How does a small protein grip a surface that mixes an exposed strand edge, oily side chains and scattered charges? Backbone groups need hydrogen-bond partners, nonpolar groups need cover, and charges are costly to bury. That is the problem posed by this site on a ChsH2 C-terminal OB-fold domain-containing protein from Actinomycetota. All structures and binding outcomes here come from computation, not experiment.

Target: MTFEMGEETRQVQGMWDISTYNYLINGAGLRLLVDSMKEKKIRGIKCPQCQAVYVPGPTFCRKCYIDIDEVVEVADTGVVMAYTVEMSDVRGNPLDNPRLSAMIKLDGADTWIIGTIAGFDWKDAKVGMKVKTIWVNEPVGSLADIDRFEVIQE

Starting binder: GRAEEFLREALEALREMEESGARKLRFRSPGGGMRLELAETDDPEAREEQLAFFRAQIFRFYRELSQ

Here is the predicted structure of the unmutated complex.
């Protein structure tokens, strides 16, 4: 395994696994989110004190230490804040279609969601790419209702 | 083995990234590579989430190599 470090770059092979970020998200916040997905919408909770918009929406603002409950809708478009590209399989063979996973800040949210980006050349991947949610045809109220993200041409 | 070697090298890379404050990371494996790029941020919570995202990717690949 080869490691390279520069002032700005270390490349890591992998893809986003199921997150354990449940610390700030309870069952009610997750239920709000998956219920909104039935409508192909993304909803979160806004803190009235610091104005942070959380997706999924917690019942408590960790910055202000207050209970929160203001439901807001955020866009299903966003910006890539971090990504990984898996260029080889677990045996080390190059993939024909490298897998791109990203942390995405949805427009209007102050938190991040994780998704797969498809439909473009992975060699062009960069932070700051704008993406749009691609929904399954018949959402059922599940995180899987988001099929993928695709890059938006500007 | 191969999985343990990946894990050791990837975690060392993460530690060095955390200590240096680097915002971009490129880590290569023998059969290819993984590219990671993190947005510049002044927010410590956003930085912590970026690093947690990186850790999750490392452990996911480690599990796959271990199968």
């Amino acid at each position: 395994m080869t490691f390279e470090m520069g002032e700005e770059t270390r490349q890591v092979q992998g893809m986003w696994d199921i997150s354990t970020y449940n610390y700030l998200i309870n069952g009610a916040g997750l239920r709000l989110l998956v219920d909104s997905m039935k409508e192909k919408k993304i909803r979160g909770i806004k803190c009235p004190q610091c104005q942070a918009v959380y997706v999924p929406g917690p019942t408590f603002c960790r910055k202000c230490y207050i209970d929160i409950d203001e439901v807001v809708e955020v866009a299903d478009t966003g910006v890539v804040m971090a990504y990984t590209v898996e260029m080889s399989d677990v045996r080390g063979n190059p993939l024909d279609n490298p897998r791109l996973s990203a942390m995405i800040k949805l427009d209007g949210a102050d938190t991040w969601i994780i998704g797969t980006i498809a439909g473009f050349d992975w060699k062009d991947a960069k932070v700051g790419m704008k993406v749009k949610t691609i929904w399954v045809n018949e959402p059922v109220g599940s995180l899987a209702d988001i099929d993928r993200f695709e890059v938006i041409q500007e | 083995g191969r999985a343990e070697e990946f894990l050791r090298e990837a975690l060392e890379a993460l530690r060095e990234m955390e200590e240096s404050g680097a915002r971009k990371l490129r880590f290569r494996s023998p059969g290819g590579g993984m590219r990671l790029e993190l947005a510049e941020t002044d927010d410590p919570e956003a930085r912590e989430e970026q690093l947690a995202f990186f850790r999750a990717q490392i452990f996911r690949f480690y599990r796959e190599l271990s199968q």

The 67-residue minibinder pairs its second strand with target residues 81 to 87 and lays its second helix alongside. Each trial mutates the parent, meaning the best design so far.

Which binds more tightly, the parent or a variant with F27->M and E37->R?

Prediction: Neither; they look equivalent. Position 27, in the first strand, stays off the target. In the second strand, arginine keeps the backbone pairing with target Y83 but gives up glutamate's side-chain hydrogen bond to it and the contact with target V127. Neither mutation is kept.

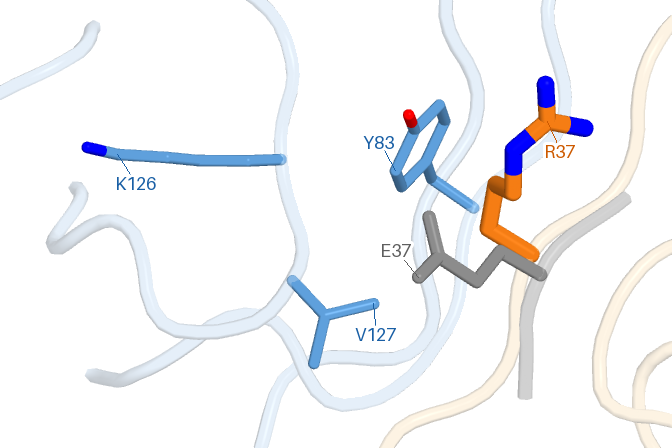
E37->R near target Y83 and V127, with the old side chain gray, the new one orange and target residues blue. Dashes in these pictures mark polar contacts in a single prediction; the text follows the consensus of the predictions, so the two can differ.

True or false: the Q50->M variant and the parent bind about equally?

Prediction: False; the variant binds far better. Glutamine in the second helix only grazes target M81 and M103, whereas methionine settles against both and A82 as the binder shifts. A flexible nonpolar chain probably suits this oily patch better than an amide. This becomes the parent.

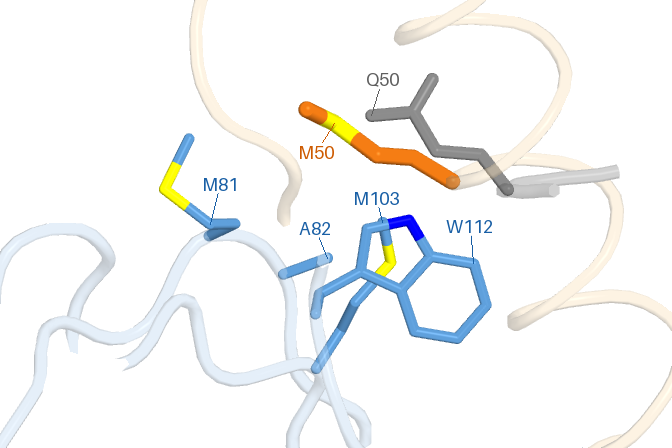
Q50->M with target M81, A82, M103 and W112.

What does G32->I do to target engagement?

Prediction: It probably weakens it. Glycine in the second strand brushes target S88, D89 and V90; isoleucine brushes only S88. The binder moves, and its M34 and F53 lose contact with target T84, which may explain the cost. The parent stays.

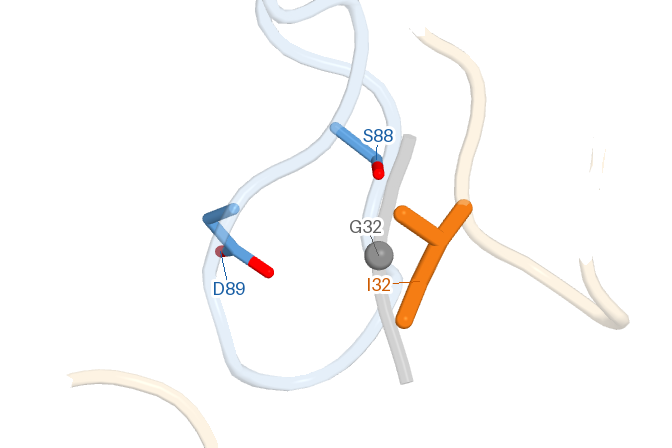
G32->I beside target S88 and D89.

Does L38->I make the binder less effective?

Prediction: Yes, less effective. This second-strand residue goes from skimming target M81, A82 and V127 to resting on A82, but binder F54 loses A82 and binder E64 loses its salt bridge to target R99. Branching nearer the backbone may unsettle the fit. The mutation is dropped.

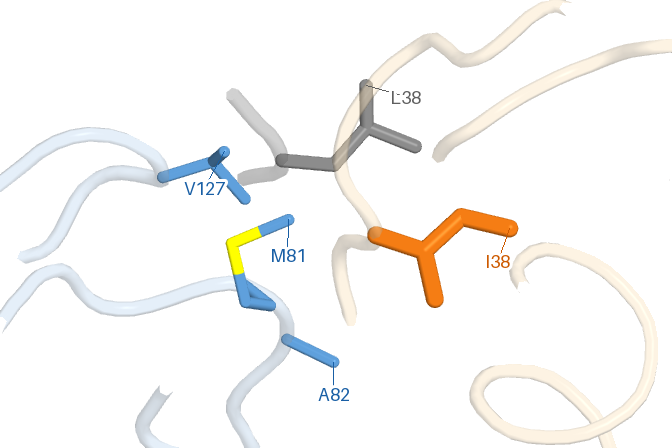
L38->I with target M81, A82 and V127.

Would A3->E with A56->I disrupt binding?

Prediction: Yes, binding suffers. Position 3, in the first helix, makes no lasting target contact. In the second helix, alanine sits against target I18, while isoleucine only skims I18 and Y23 in a shifted pose. Bulk may be unwelcome there, though neither mutation is tested alone. Both are discarded.

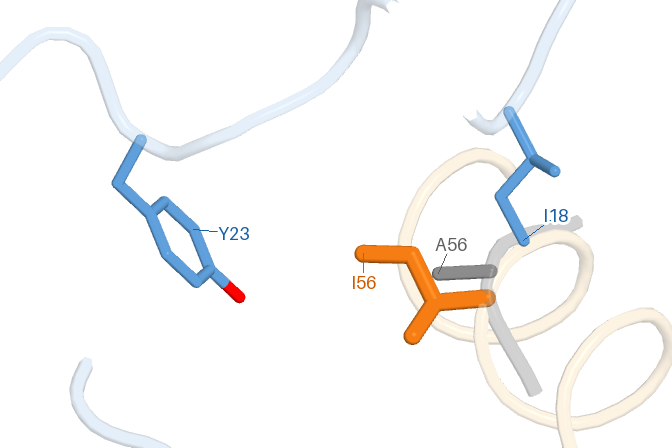
A56->I near target I18 and Y23, with the old binder overlaid on the new pose.

Which holds the target more tightly, the parent or a variant with G33->D and L65->M?

Prediction: The variant. Aspartate keeps the second strand's backbone bonds to target M87 and S88 and adds packing against M87. At the second helix's end, methionine retains target V90 but loses D89, while binder F61 gains both. The credit cannot be divided, and both mutations carry forward.

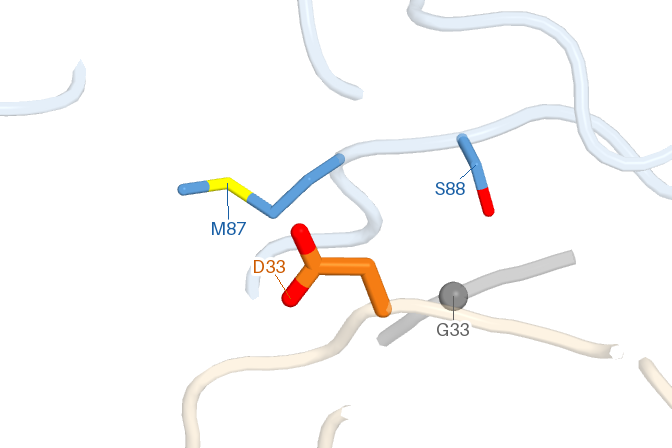
G33->D beside target M87 and S88.

True or false: E64->R leaves binding about the same?

Prediction: True. Glutamate in the second helix hardly reaches target V90 and R99; arginine lies against V90 and forms a salt bridge with target E86. Lost contacts from binder R2 and R35 may offset that gain. The parent is retained.

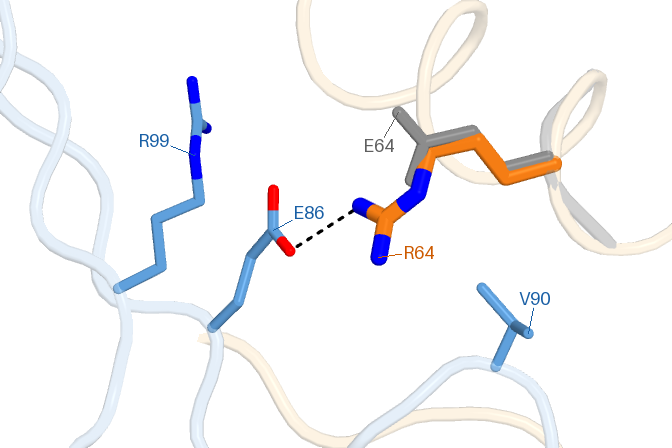
E64->R among target E86, V90 and R99.

How does E37->I affect engagement?

Prediction: It probably weakens it. Isoleucine preserves the backbone pairing but loses the side-chain bond to target Y83 and contact with V127. Arginine gave those up without evident harm, so they are an incomplete explanation; binder A39 also stops packing against target M81 here. Glutamate stays.

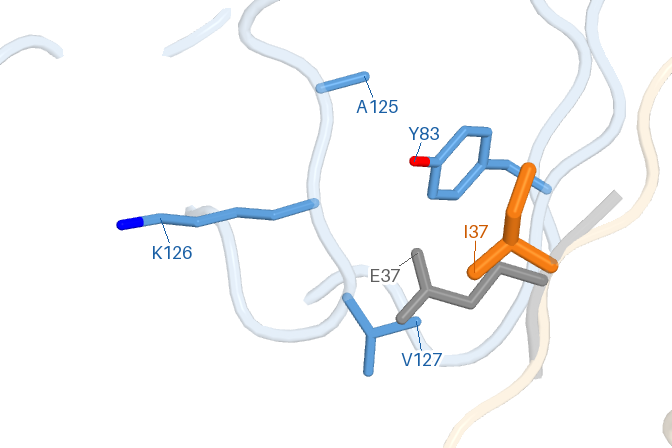
E37->I with target Y83, K126 and V127.

Is the binder less effective with R60->N?

Prediction: No, equally effective. Arginine in the second helix pairs with target E86 but sits near the like charge of R99. Asparagine loses both and just brushes target D17 and I18, so attraction and repulsion may have been cancelling. The parent stands.

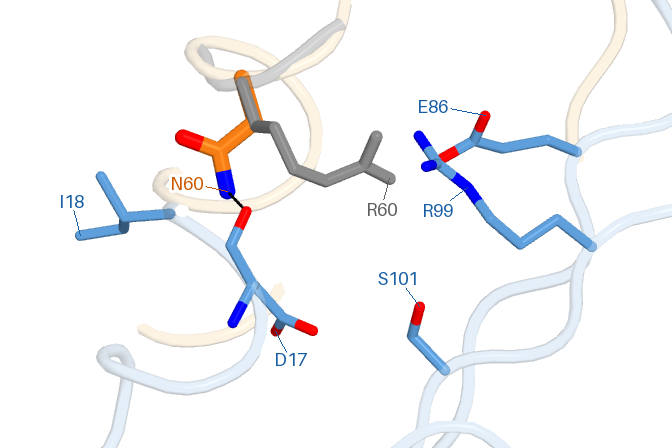
R60->N with target D17, I18, E86 and R99.

Would E5->R, E49->A and M65->L together disrupt binding?

Prediction: No, binding looks undisturbed. Position 5, in the first helix, lies away from the target. Alanine at 49, in the second helix, keeps contact with target W112 and adds M103, while leucine covers target V90 as methionine does. None is adopted.

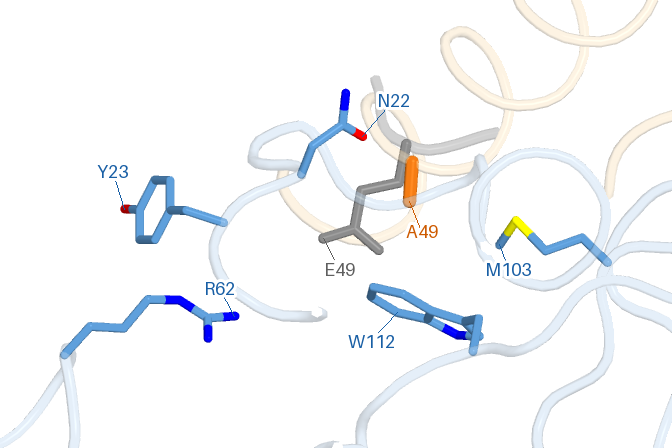
E49->A near target R62, M103 and W112.

Which is the tighter binder, the Q57->E variant or the parent?

Prediction: Neither has the edge. Both side chains reach from the second helix to target T84. Glutamate adds a hydrogen bond to target S101 but brings negative charge near E86, plausibly an even trade. Glutamine remains.

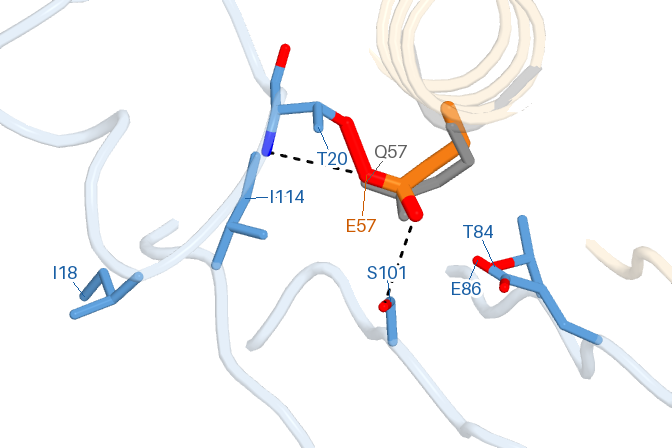
Q57->E among target T84, E86 and S101.

True or false: a variant with R2->M and M65->G binds about as well as the parent?

Prediction: True. Methionine in the first helix forfeits arginine's hydrogen bonds to the backbone of target V90 and R91, and glycine leaves V90 almost untouched. These peripheral contacts seem dispensable, though new ones along the binder's strands may compensate. The parent is unchanged.

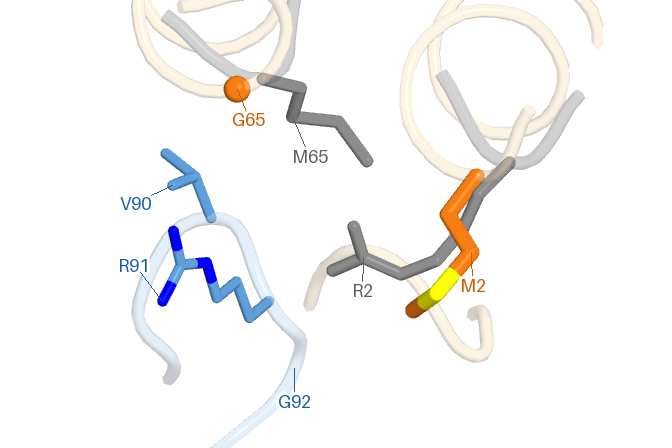
R2->M and M65->G by target V90, R91 and G92.

What do G32->I, R35->Y and A46->L together do to engagement?

Prediction: They probably strengthen it. In the second strand, tyrosine trades arginine's hydrogen bond to the backbone of target W122 for packing on Y83 and V85. In the second helix, leucine covers target M81 and W112, where alanine only grazed W112. Isoleucine still just brushes target S88 and was unfavorable alone, so the added nonpolar cover at 35 and 46 is the likelier cause. All three enter the parent.

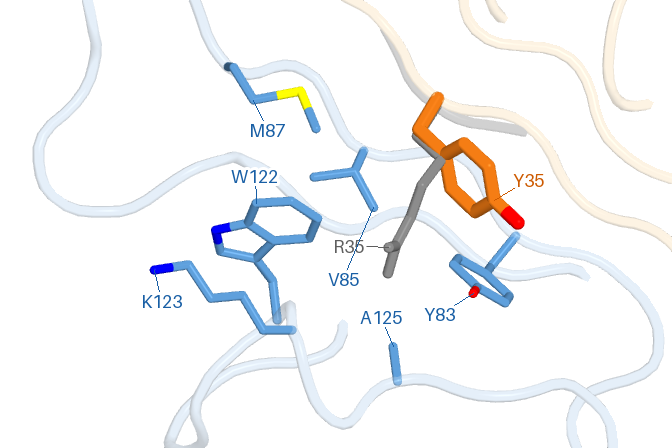
R35->Y with target Y83, V85 and W122.

Do R26->K, E49->Y and Q57->R make the binder less effective?

Prediction: Yes. Lysine in the first strand loses arginine's contact with target M87. Tyrosine keeps target W112 but swaps Y21 for M103. Arginine at 57 bonds to target E86 and S101 yet approaches positively charged R99. No single culprit emerges, and the set is dropped.

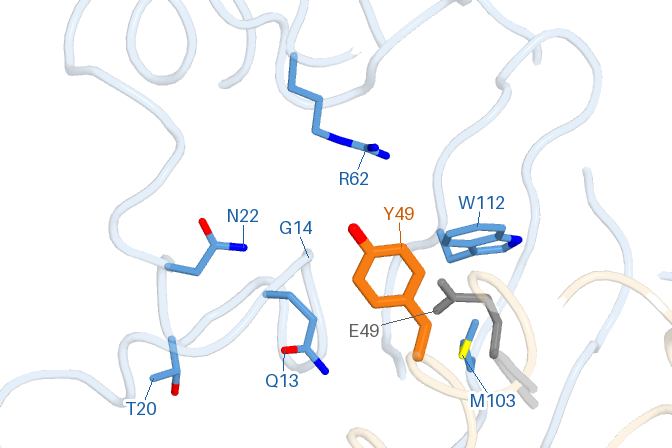
E49->Y near target T20, M103 and W112.

Would D33->R, Y35->R and L36->I disrupt binding?

Prediction: Yes, severely. All three lie in the second strand, and its backbone pairing survives. Positions 33 and 36 keep their contacts, but 35 no longer packs on target Y83 and V85. Binder R26 and L46 also lose target M87 and M81, respectively. Reduced cover and added positive charge could both contribute. The parent stays.

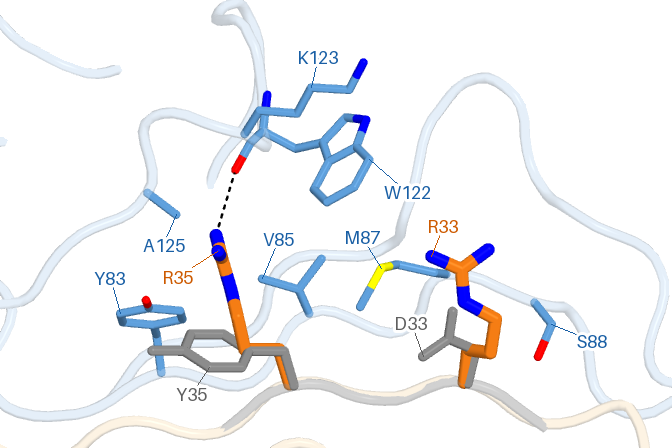
Y35->R and D33->R along target Y83, V85, M87 and S88.

Which binds better, the parent or a variant with L36->H and R63->T?

Prediction: They look equivalent. Histidine keeps leucine's contact with target T84 and adds a hydrogen bond, perhaps offset by binder F53 and F54 leaving T84. Position 63, in the second helix, has no stable target contact either way. Neither is kept.

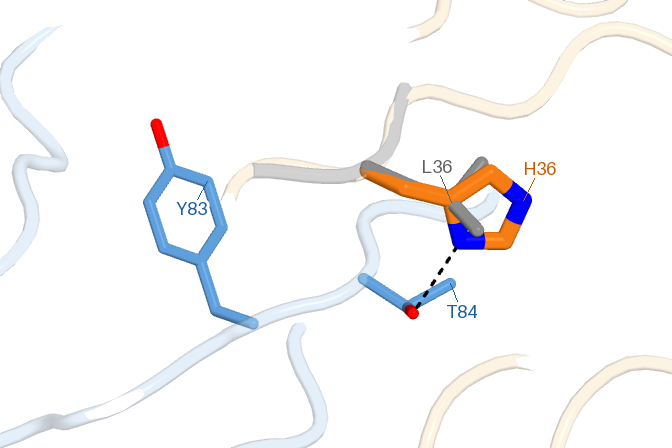
L36->H beside target Y83 and T84.

True or false: the D33->R variant binds about as well as the parent?

Prediction: False; it binds far worse. Aspartate sits against target M87, with backbone bonds to M87 and S88. The arginine variant cannot be placed reliably on the target, so its contacts are unknown. Its length or charge may be at fault, and this mutation could account for the earlier triple mutant's decline. Aspartate stays.

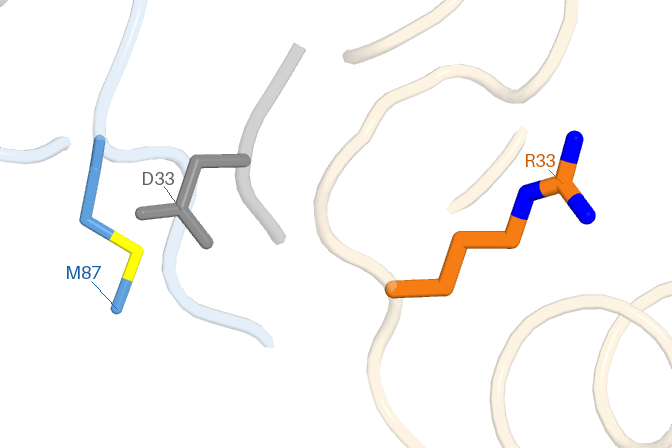
D33->R near target M87, with the variant overlaid on the parent's pose.

What is the consequence of E49->D for engagement?

Prediction: Probably no change. The shorter acid loses target Y21 but stays against W112 and hydrogen-bonds to it, while binder E45 loses its salt bridge to target R62. As with alanine, a smaller residue seems tolerated. The parent is kept.

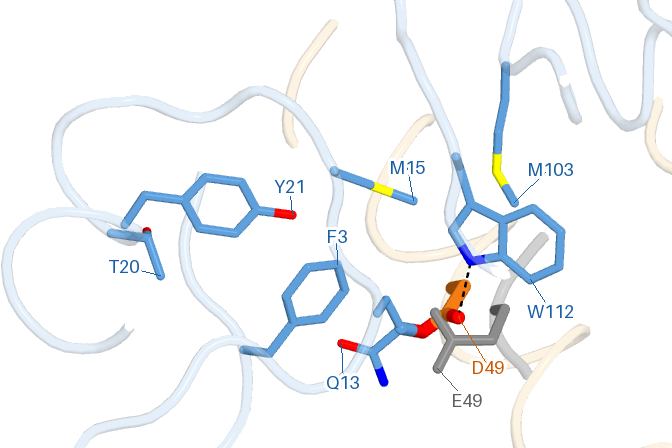
E49->D with target Y21, M103 and W112.

The best design carries G32->I, G33->D, R35->Y, A46->L, Q50->M and L65->M. It is predicted to bind far better than the starting binder, with a confidently modelled interface.

Final binder: GRAEEFLREALEALREMEESGARKLRFRSPGIDMYLELAETDDPELREEMLAFFRAQIFRFYREMSQ

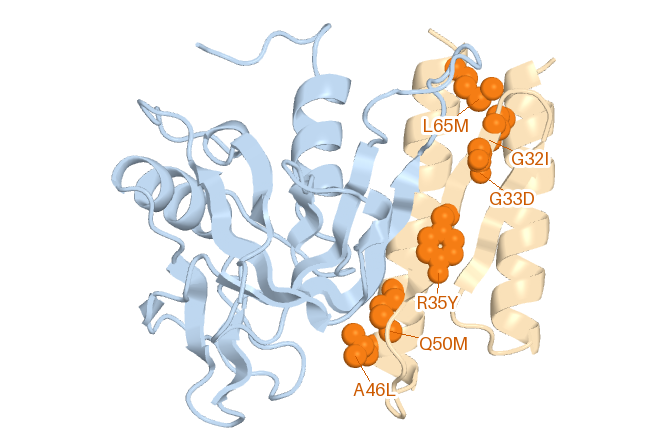
The final complex, with the target pale blue, the binder pale orange and side chains that differ from the start as orange spheres.

So what does this target want? The predictions favor a paired strand backed by nonpolar cover. Binder positions 33, 35, 37 and 39 bond through their backbones to target M87, V85, Y83 and M81. The clearest gain is methionine at 50, on target M81, A82 and M103, next to the broad contact made by binder F53, which is never varied. Tyrosine at 35, leucine at 46 and aspartate at 33 are also favored, though each arrives with other mutations.

The predictions argue most strongly against arginine at 33, and also against isoleucine at 37 or 38, at 32 on its own, and possibly at 56. Position 49 accepts small residues, and 65 appears permissive. Rearranging charges at 57, 60 or 64, near target E86 and R99, brings no predicted gain.